Substitutions in an antibody Fv against a Stage 0 sporulation protein A homolog

The target was the Stage 0 sporulation protein A homolog from Eubacteriales.

Target sequence: MFNIVICDDEIALIKDLKELLNRYAADTGREFCLFEFHDGIELLENYQPDFDLIFLDIKMEKLGGLKTAEEIRKTDSTVGLFFLTSLSQYVWKGYEYGAINYLLKPMKYGRLKMELDRFFSRYQGREEP

Starting antibody Fv, with each chain numbered sequentially: VH: EVKLEESGGGLVQPGGSMKLSCAASGFTFSDYSMNWVRQSPEKGLEWVAEISRKIGRIAIYYAESVKERFTILRDDSKSSVYLQMNSLRAEDTGIYYCSRQILKEDDGINFLLDVWGAGTTVTVSS VL: DIQMTQSPTSLSASVGETVTITCRTSENIGNVLTWYQQKQGKSPQVLVYNANKLEDGVPSRFSGSGSGTQYSLKINSLQPEDFGTYYCQHSFTPTPTFGGGTKLEIK

Co-folded model of the target and the binder:
């Protein structure tokens, strides 16, 4: 069971990504628990140390994705992080903020599957005490 | 008071080497990306290099004109950033500023240089 | 690298006049543009960021505008303390470049 976060201020994008993640779960036999947040402040106020993977939109109201990632990394250096963006010119900042990769909007299943297959092939998971 | 102080400039012959230092005070140095920017009468301001703070990993960027000749370094324990300059050329002559970078996210994503030192002069002359 | 072309290169104006400085970019920079002011013998200071946002403490007679590849800095009711050199800069890519500068001389 993997705890996956979607943080984006666009409800339609959250819905689309959930459908893609559910399809990936069905295709691979993986089990996900999905958490939804609509801005960086909401995510940070409800942050849980057992989050495994975060999809984080870069341009959000209140607190943007880059500053949100900075705050997360102050206390959690191990959670997987994908930035969501329609702005390909910011791809180069991902490694500075400890992101695994960028995913361009609109997200397609093939690209998502490739990135998740890569992530899970290297991810050790959290062990239950 | 937030302050940046450059040192290490001077006269050097073409092909020579020089190391610039920048000491920071009045803020948590390790929380900020740092830049070098130079200024000459011919070109005005010219960005030289950036070294990021460590959030995930340190990122380093160079202007094409200085790539492979200059090295930017930071030492967070000394609140300092450095610029090692090798194979110096006449066109490297100018005032070298150290600057602090911040992120502005109001209706965009902009990295800008909010605090600058007074500069240190580098003269490359035969 | 993105080319930043400022015009005019220099400008003379009287106190109380309104002036406009322009910055053209070789590609769309998505409003990721900062205007700096450098007074004689001083280091640069931020005036405007994200093309049209005033930095705290900057007088309201300064304003930025533009989008895409064309940006402007406007100074209304020019004051004696406004003379100096003005630079635009983008941070749209890992290699942020400056414009060539506009020297403003006040008569």
């Amino acid at each position: 069971m993997f705890n996956i976060v979607i943080c984006d201020d666009e409800i339609a994008l959250i819905k689309d990504l959930k459908e893609l993640l559910n399809r990936y779960a069905a295709d691979t036999g993986r089990e996900f628990c999905l958490f939804e947040f609509h801005d960086g402040i909401e995510l940070l106020e409800n942050y849980q140390p057992d989050f495994d993977l975060i999809f984080l939109d870069i341009k959000m109201e209140k607190l943007g994705g880059l500053k949100t990632a900075e705050e997360i990394r102050k206390t959690d250096s191990t959670v997987g992080l994908f930035f969501l963006t329609s702005l390909s010119q910011y791809v180069w900042k991902g490694y500075e903020y400890g992101a695994i990769n960028y995913l361009l909007k609109p997200m397609k299943y093939g690209r998502l599957k490739m990135e998740l297959d890569r992530f899970f092939s290297r991810y050790q998971g959290r062990e239950e005490p | 008071e937030v302050k940046l102080e450059e040192s290490g400039g001077g006269l050097v012959q073409p092909g020579g080497s020089m190391k610039l230092s920048c000491a920071a005070s009045g803020f948590t140095f390790s929380d900020y990306s740092m830049n070098w920017v130079r200024q000459s009468p011919e070109k005005g301001l010219e960005w030289v290099a950036e070294i990021s703070r460590k959030i995930g990993r340190i990122a380093i960027y160079y202007a094409e004109s200085v790539k492979e000749r200059f090295t930017i370094l930071r030492d967070d324990s000394k609140s300092s950033v450095y610029l090692q300059m090798n194979s110096l050329r006449a066109e490297d002559t100018g005032i070298y500023y150290c600057s602090r970078q911040i992120l502005k996210e109001d209706d965009g994503i902009n990295f800008l240089l909010d605090v600058w030192g007074a500069g240190t002069t580098v003269t490359v002359s035969s | 690298d993105i080319q930043m072309t400022q015009s005019p290169t220099s400008l003379s104006a009287s106190v109380g006049e309104t002036v406009t400085i322009t910055c053209r970019t070789s590609e769309n920079i998505g409003n990721v543009l900062t205007w700096y002011q450098q007074k004689q013998g001083k280091s640069p200071q931020v005036l405007v960021y994200n093309a049209n946002k005033l930095e705290d403490g900057v007088p309201s007679r300064f304003s930025g505008s533009g989008s895409g590849t064309q940006y402007s800095l406007k100074i209304n009711s020019l004051q004696p303390e406004d003379f100096g050199t003005y630079y635009c800069q983008h941070s749209f890519t890992p290699t942020p470049t400056f414009g060539g500068g506009t020297k403003l001389e006040i008569k």

All structures and effects on binding described here were computed, and none was measured.

The first variant, heavy L103W/F111P, was predicted to be severely damaging. In the starting design, heavy Leu103 lay against target Leu66 and Lys67 and hydrogen-bonded to the lysine through its backbone, while heavy Phe111 touched target Leu66 and Lys93. The variant could not be placed reliably on the target. A bulky tryptophan or a backbone-constraining proline could have distorted the CDR-H3 loop, but their effects were not separated.

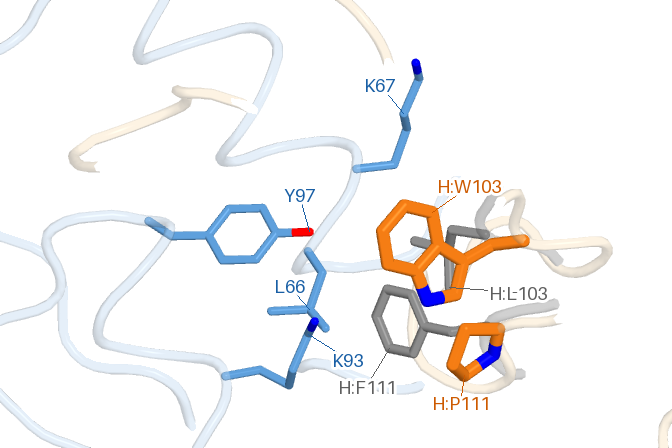
Heavy L103W/F111P beside target Leu66, Lys67, Lys93 and Tyr97, with old side chains in gray, new ones in orange and target residues in blue. Dashes in these pictures mark polar contacts in a single prediction; the text goes by what most predictions agree on, which may be fewer bonds.

Heavy I109Y/F111L was predicted to diminish binding sharply. Heavy Ile109 had rested against target Ile58 and Tyr90, with a backbone hydrogen bond to the latter. The pair enlarged one hydrophobic CDR-H3 side chain and shrank another, which may have spoiled the fit, though no dependable complex emerged to show how.

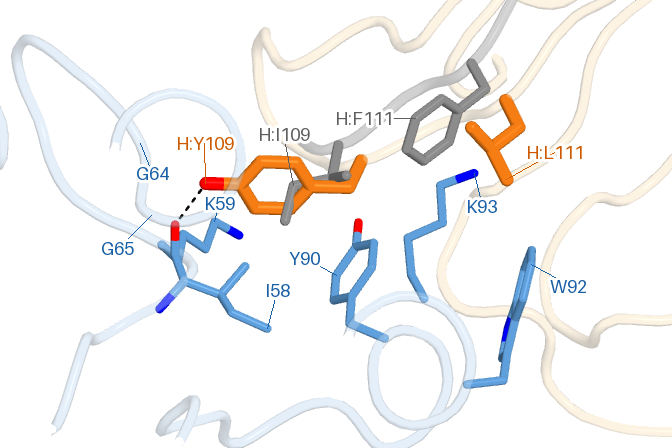
Heavy I109Y/F111L with target residues including Ile58, Tyr90 and Lys93.

For heavy S33D/R53I, the prediction was a large loss of binding. Heavy Arg53, in CDR-H2, had formed a salt bridge with target Glu70 and a hydrogen bond to target Tyr97, while heavy Ser33 grazed target Glu96. The new binding geometry was uncertain, but removing a positive charge and adding a negative one plausibly suited this acidic patch poorly.

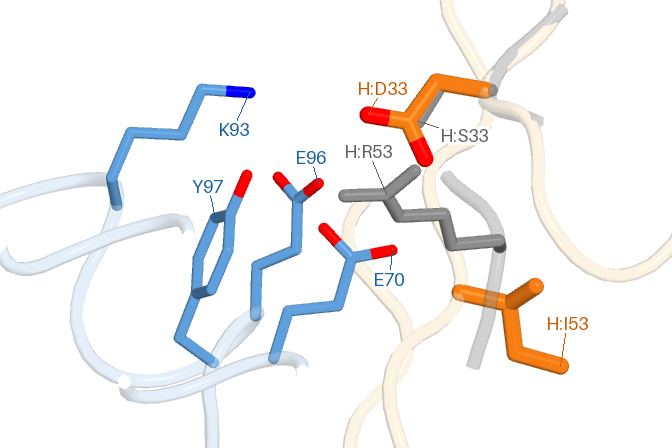
Heavy S33D/R53I laid onto the earlier pose, near target Glu70, Lys93, Glu96 and Tyr97.

Heavy E50D/R57Y was predicted to be damaging. Heavy Glu50 had made a salt bridge with target Lys93, which aspartate, one methylene shorter, scarcely reached. Heavy Tyr57 leaned on target Tyr95 as the arginine had. The shortened acid was the more visible explanation, although neither substitution was tested alone.

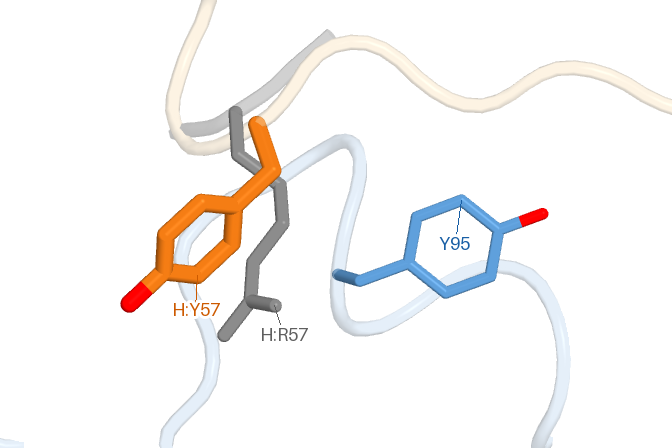
Heavy R57Y beside target Tyr95.

Heavy R53K was predicted to boost binding, and this variant became the parent sequence. The lysine kept the salt bridge with target Glu70 but gave up the hydrogen bond to target Tyr97. Nearby, heavy Ala59 gained contact with target Tyr95, and heavy Tyr61 formed a hydrogen bond to target Glu96. A slimmer cation may have let the loop settle differently while preserving the charge pair.

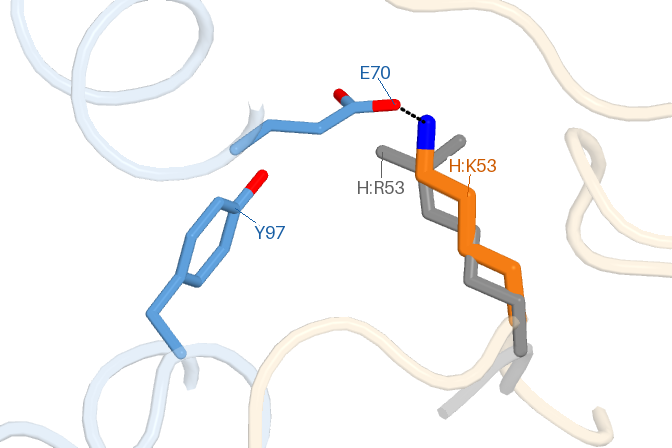
Heavy R53K with target Glu70 and Tyr97.

The next variant, heavy R57N/D107N, was predicted to be advantageous, and both substitutions were carried forward. Heavy Asn57 retained the packing against target Tyr95 and a main-chain hydrogen bond with target Glu96, and added a hydrogen bond to the target Tyr95 backbone. The contacts just gained by heavy Ala59 and Tyr61 disappeared. Heavy residue 107 had no lasting contact in either form, so the new bond was the likelier cause, but removing a negative charge could also have helped.

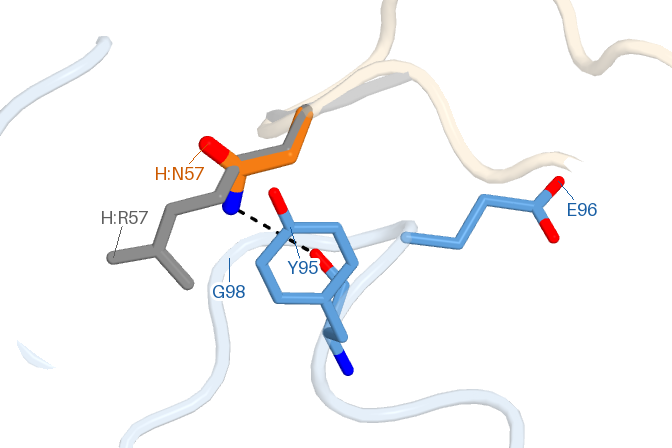
Heavy R57N with target Tyr95, Glu96 and Gly98.

Heavy G56D was predicted to be highly damaging. The glycine had shared a main-chain hydrogen bond with target Glu96, whereas the aspartate made no stable contact. Heavy Ile55 lost target Glu70 and Arg73, and heavy Asn57 lost its bond to target Tyr95, while other heavy residues gained contact with target Tyr97. An acid placed so near target Glu96 probably displaced the loop.

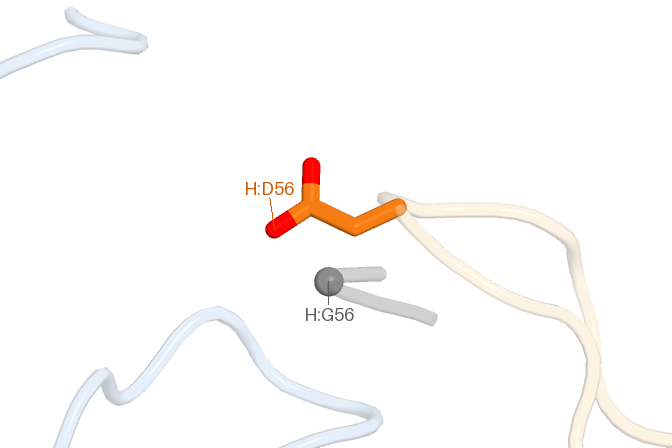
Heavy G56D, with the earlier binder laid onto the variant's pose.

With heavy S52F, predicted binding fell steeply. The serine had sat against target Glu96, and phenylalanine reached both that residue and target Tyr97. Heavy Tyr61 also gained contacts with target Glu96, but heavy Asn57 lost its packing and hydrogen bond with target Tyr95. The ring may have wedged the loop away, illustrating that added contacts can cost more valuable ones.

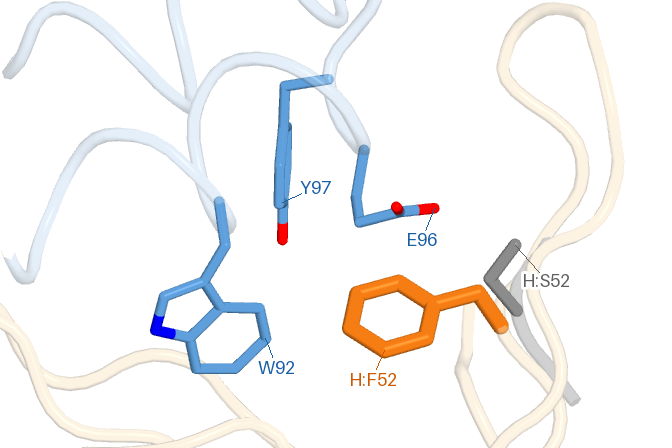
Heavy S52F among target Trp92, Glu96 and Tyr97.

Heavy F29L/G56A was predicted to boost binding, and both substitutions entered the parent sequence. Heavy Ala56 kept the main-chain bond with target Glu96 and added packing against target Tyr97, while heavy Tyr61 regained its hydrogen bond to target Glu96. Position 56 apparently accommodated a neutral methyl group where it had rejected aspartate. Heavy residue 29 made no persistent target contact before or after, although an indirect contribution remained possible.

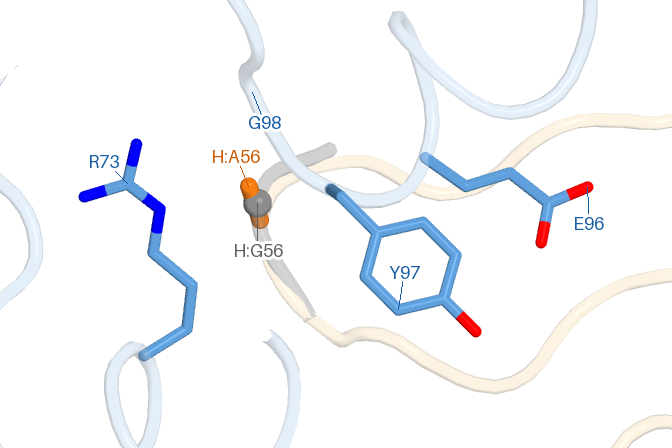
Heavy G56A with target Arg73, Glu96, Tyr97 and Gly98.

Combining heavy L103Q with light F92Y was predicted to be tolerated, without a gain that would change the parent sequence. Heavy Gln103 still lay against target Lys67 but lost the backbone bond to it and the contact with target Leu66. Light Tyr92 met target Gln89 as phenylalanine had. Heavy Glu105 lost its contacts, and heavy Asp106 took over hydrogen bonding to target Gly64, suggesting that CDR-H3 could compensate by shifting.

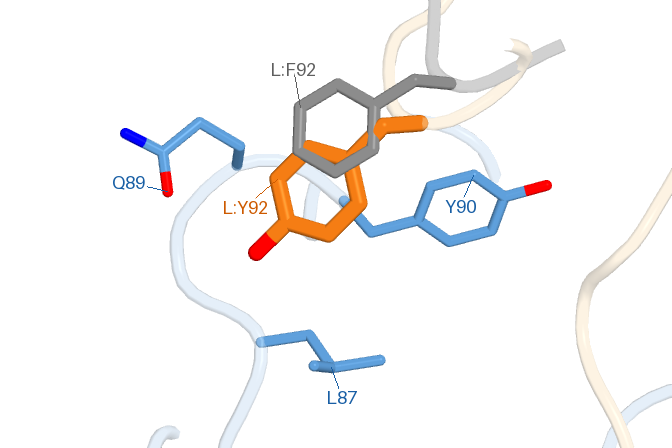
Light F92Y near target Leu87, Gln89 and Tyr90.

Heavy L103A was predicted to diminish binding. Alanine kept none of the leucine's contacts with target Leu66 and Lys67. Together with the glutamine variant, this suggested that the position needed enough length to reach the lysine, whose methylene groups offer a packing surface, but did not strictly need a hydrocarbon side chain.

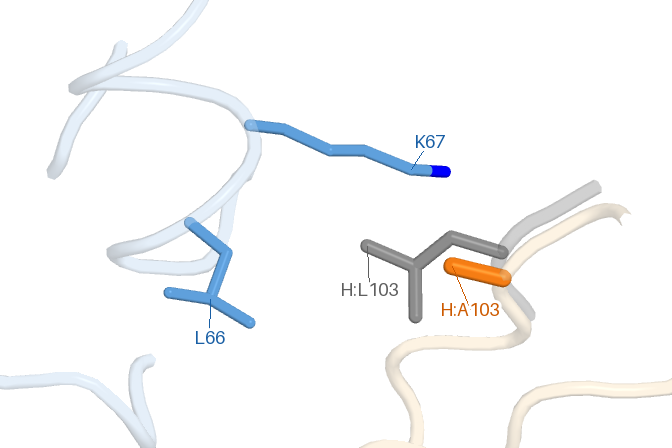
Heavy L103A beside target Leu66 and Lys67.

Heavy Q101M was predicted to be neutral and was not retained. Both side chains only brushed target Lys93. Elsewhere, heavy Asp106 picked up target Leu63 and Gly64, and light Phe92 reached target Leu87, while heavy Leu103 and Glu105 lost some of their interactions. These changes may have roughly cancelled.

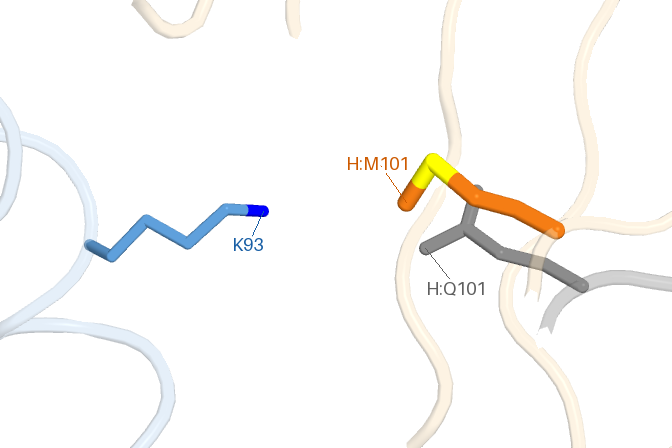
Heavy Q101M near target Lys93.

Light S91N left predicted binding essentially unchanged, and the parent sequence stood. Serine and asparagine each made only glancing contact with target Trp92, consistent with a peripheral position where one small polar residue could replace another.

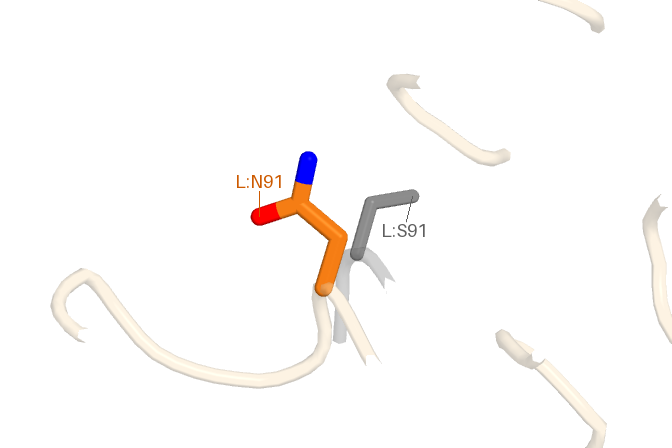
The light S91N substitution in close-up.

The variant heavy E105D/F111W was predicted to be damaging. Heavy Glu105 had touched target Gly64 and Lys67 and hydrogen-bonded to the glycine's backbone, but aspartate merely skimmed the lysine. Heavy Trp111 lost the phenylalanine's contacts with target Leu66 and Lys93, and heavy Leu103 also disengaged. New bonds from heavy Asp106 and Asn107 to the target backbone evidently did not compensate. The larger ring may have fitted poorly, though the shorter acid could have shared the blame.

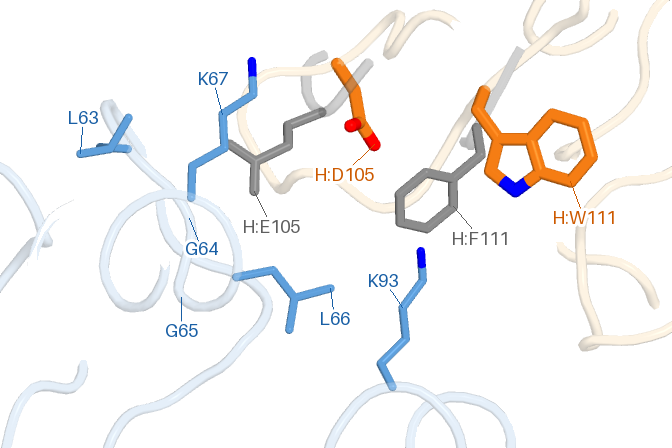
Heavy E105D/F111W with target residues including Gly64, Leu66, Lys67 and Lys93.

Binding was predicted to diminish with heavy I55L/E105G. Heavy Leu55 stayed against target Glu70 and Tyr97 but exchanged target Arg73 for Glu96, which lost its contacts with heavy Ala59 and Tyr61. Heavy Gly105 replaced the glutamate's interactions with a backbone bond to target Lys67, and heavy Asp106 bonded to target Gly64. Either altered branching in CDR-H2 or added flexibility in CDR-H3 could have been responsible.

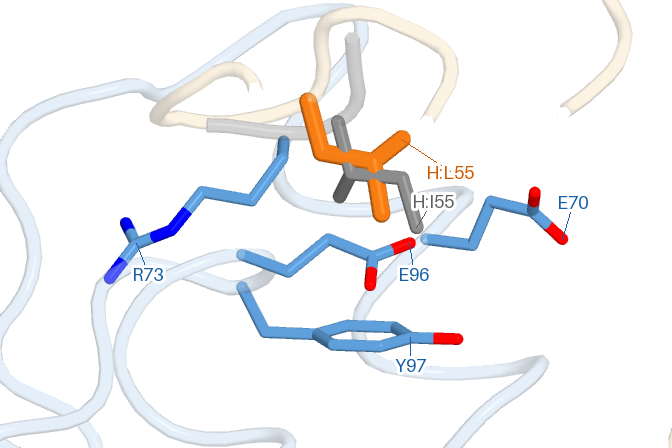
Heavy I55L with target Glu70, Arg73, Glu96 and Tyr97.

Heavy N57G/G108Y was predicted to be strongly damaging. Heavy Gly57 lost the asparagine's hold on target Tyr95 and hardly touched target Glu96, and heavy Tyr61 lost its bond to that glutamate. Heavy Tyr108 offered only a faint contact with target Lys59, where glycine had made no steady one. Loss of the asparagine was the more plausible cause, although the tyrosine might also have strained its loop.

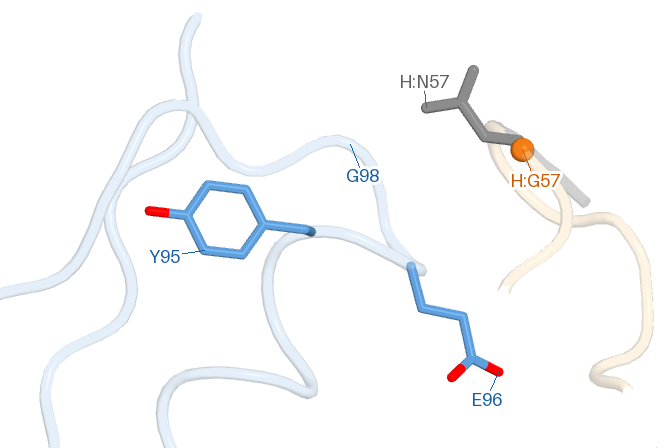
Heavy N57G near target Tyr95, Glu96 and Gly98.

Light F92T was predicted to be tolerated but brought no clear benefit and was not kept. Threonine preserved the contact with target Gln89 and added a backbone hydrogen bond to target Trp92. Since phenylalanine, tyrosine and threonine variants fared alike, an aromatic ring appeared unnecessary here.

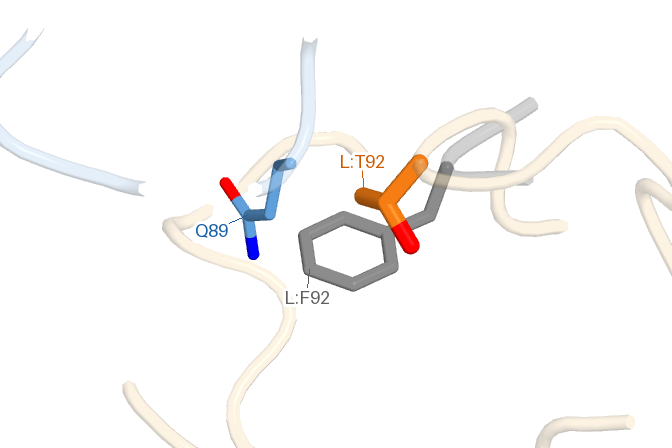
Light F92T beside target Gln89.

The best design overall carried heavy F29L/R53K/G56A/R57N/D107N and an unchanged light chain. It was predicted to bind far better than the starting design, with a confidently modelled interface.

Final sequence: VH: EVKLEESGGGLVQPGGSMKLSCAASGFTLSDYSMNWVRQSPEKGLEWVAEISKKIANIAIYYAESVKERFTILRDDSKSSVYLQMNSLRAEDTGIYYCSRQILKEDNGINFLLDVWGAGTTVTVSS VL: DIQMTQSPTSLSASVGETVTITCRTSENIGNVLTWYQQKQGKSPQVLVYNANKLEDGVPSRFSGSGSGTQYSLKINSLQPEDFGTYYCQHSFTPTPTFGGGTKLEIK

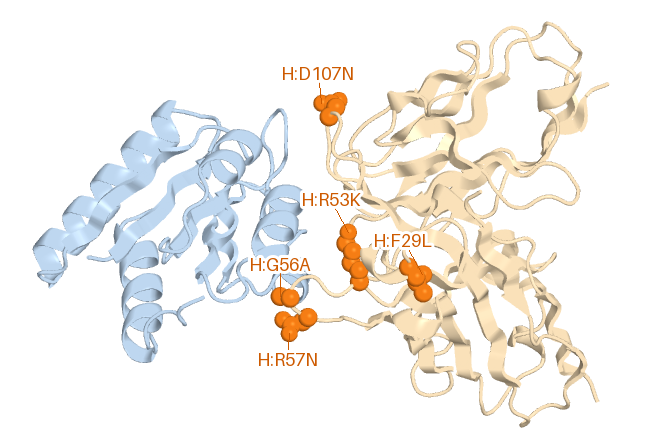
The final complex, with the target in pale blue, the binder in pale orange and side chains that differ from the start as orange spheres.

The predictions favored a binder whose CDR-H2 fitted closely against target Glu70 and the stretch from target Tyr95 to Tyr97. This meant a cation at heavy position 53, with lysine preferred to arginine, and small, uncharged residues at heavy positions 52 and 56. On the evidence of paired substitutions, it also meant isoleucine at heavy position 55 and an asparagine at heavy position 57 to bond with the target backbone. Heavy Tyr61 supported this patch from the framework by contacting target Trp92 and Glu96.

In CDR-H3, the predictions favored a side chain at heavy position 103 long enough to reach target Lys67. They also favored keeping heavy Glu105 by target Gly64, heavy Ile109 against target Ile58 and Tyr90, and heavy Phe111 against target Leu66 and Lys93, although these were only ever changed in pairs. Heavy position 101 and light positions 91 and 92 accepted the substitutions tried. The clearest things to avoid were a bulky ring at heavy position 52, an acid at heavy position 56 and truncation at heavy position 103. Every variant that removed the charge at heavy position 53, stripped the side chain from heavy position 57 or replaced heavy Phe111 was also predicted to diminish binding.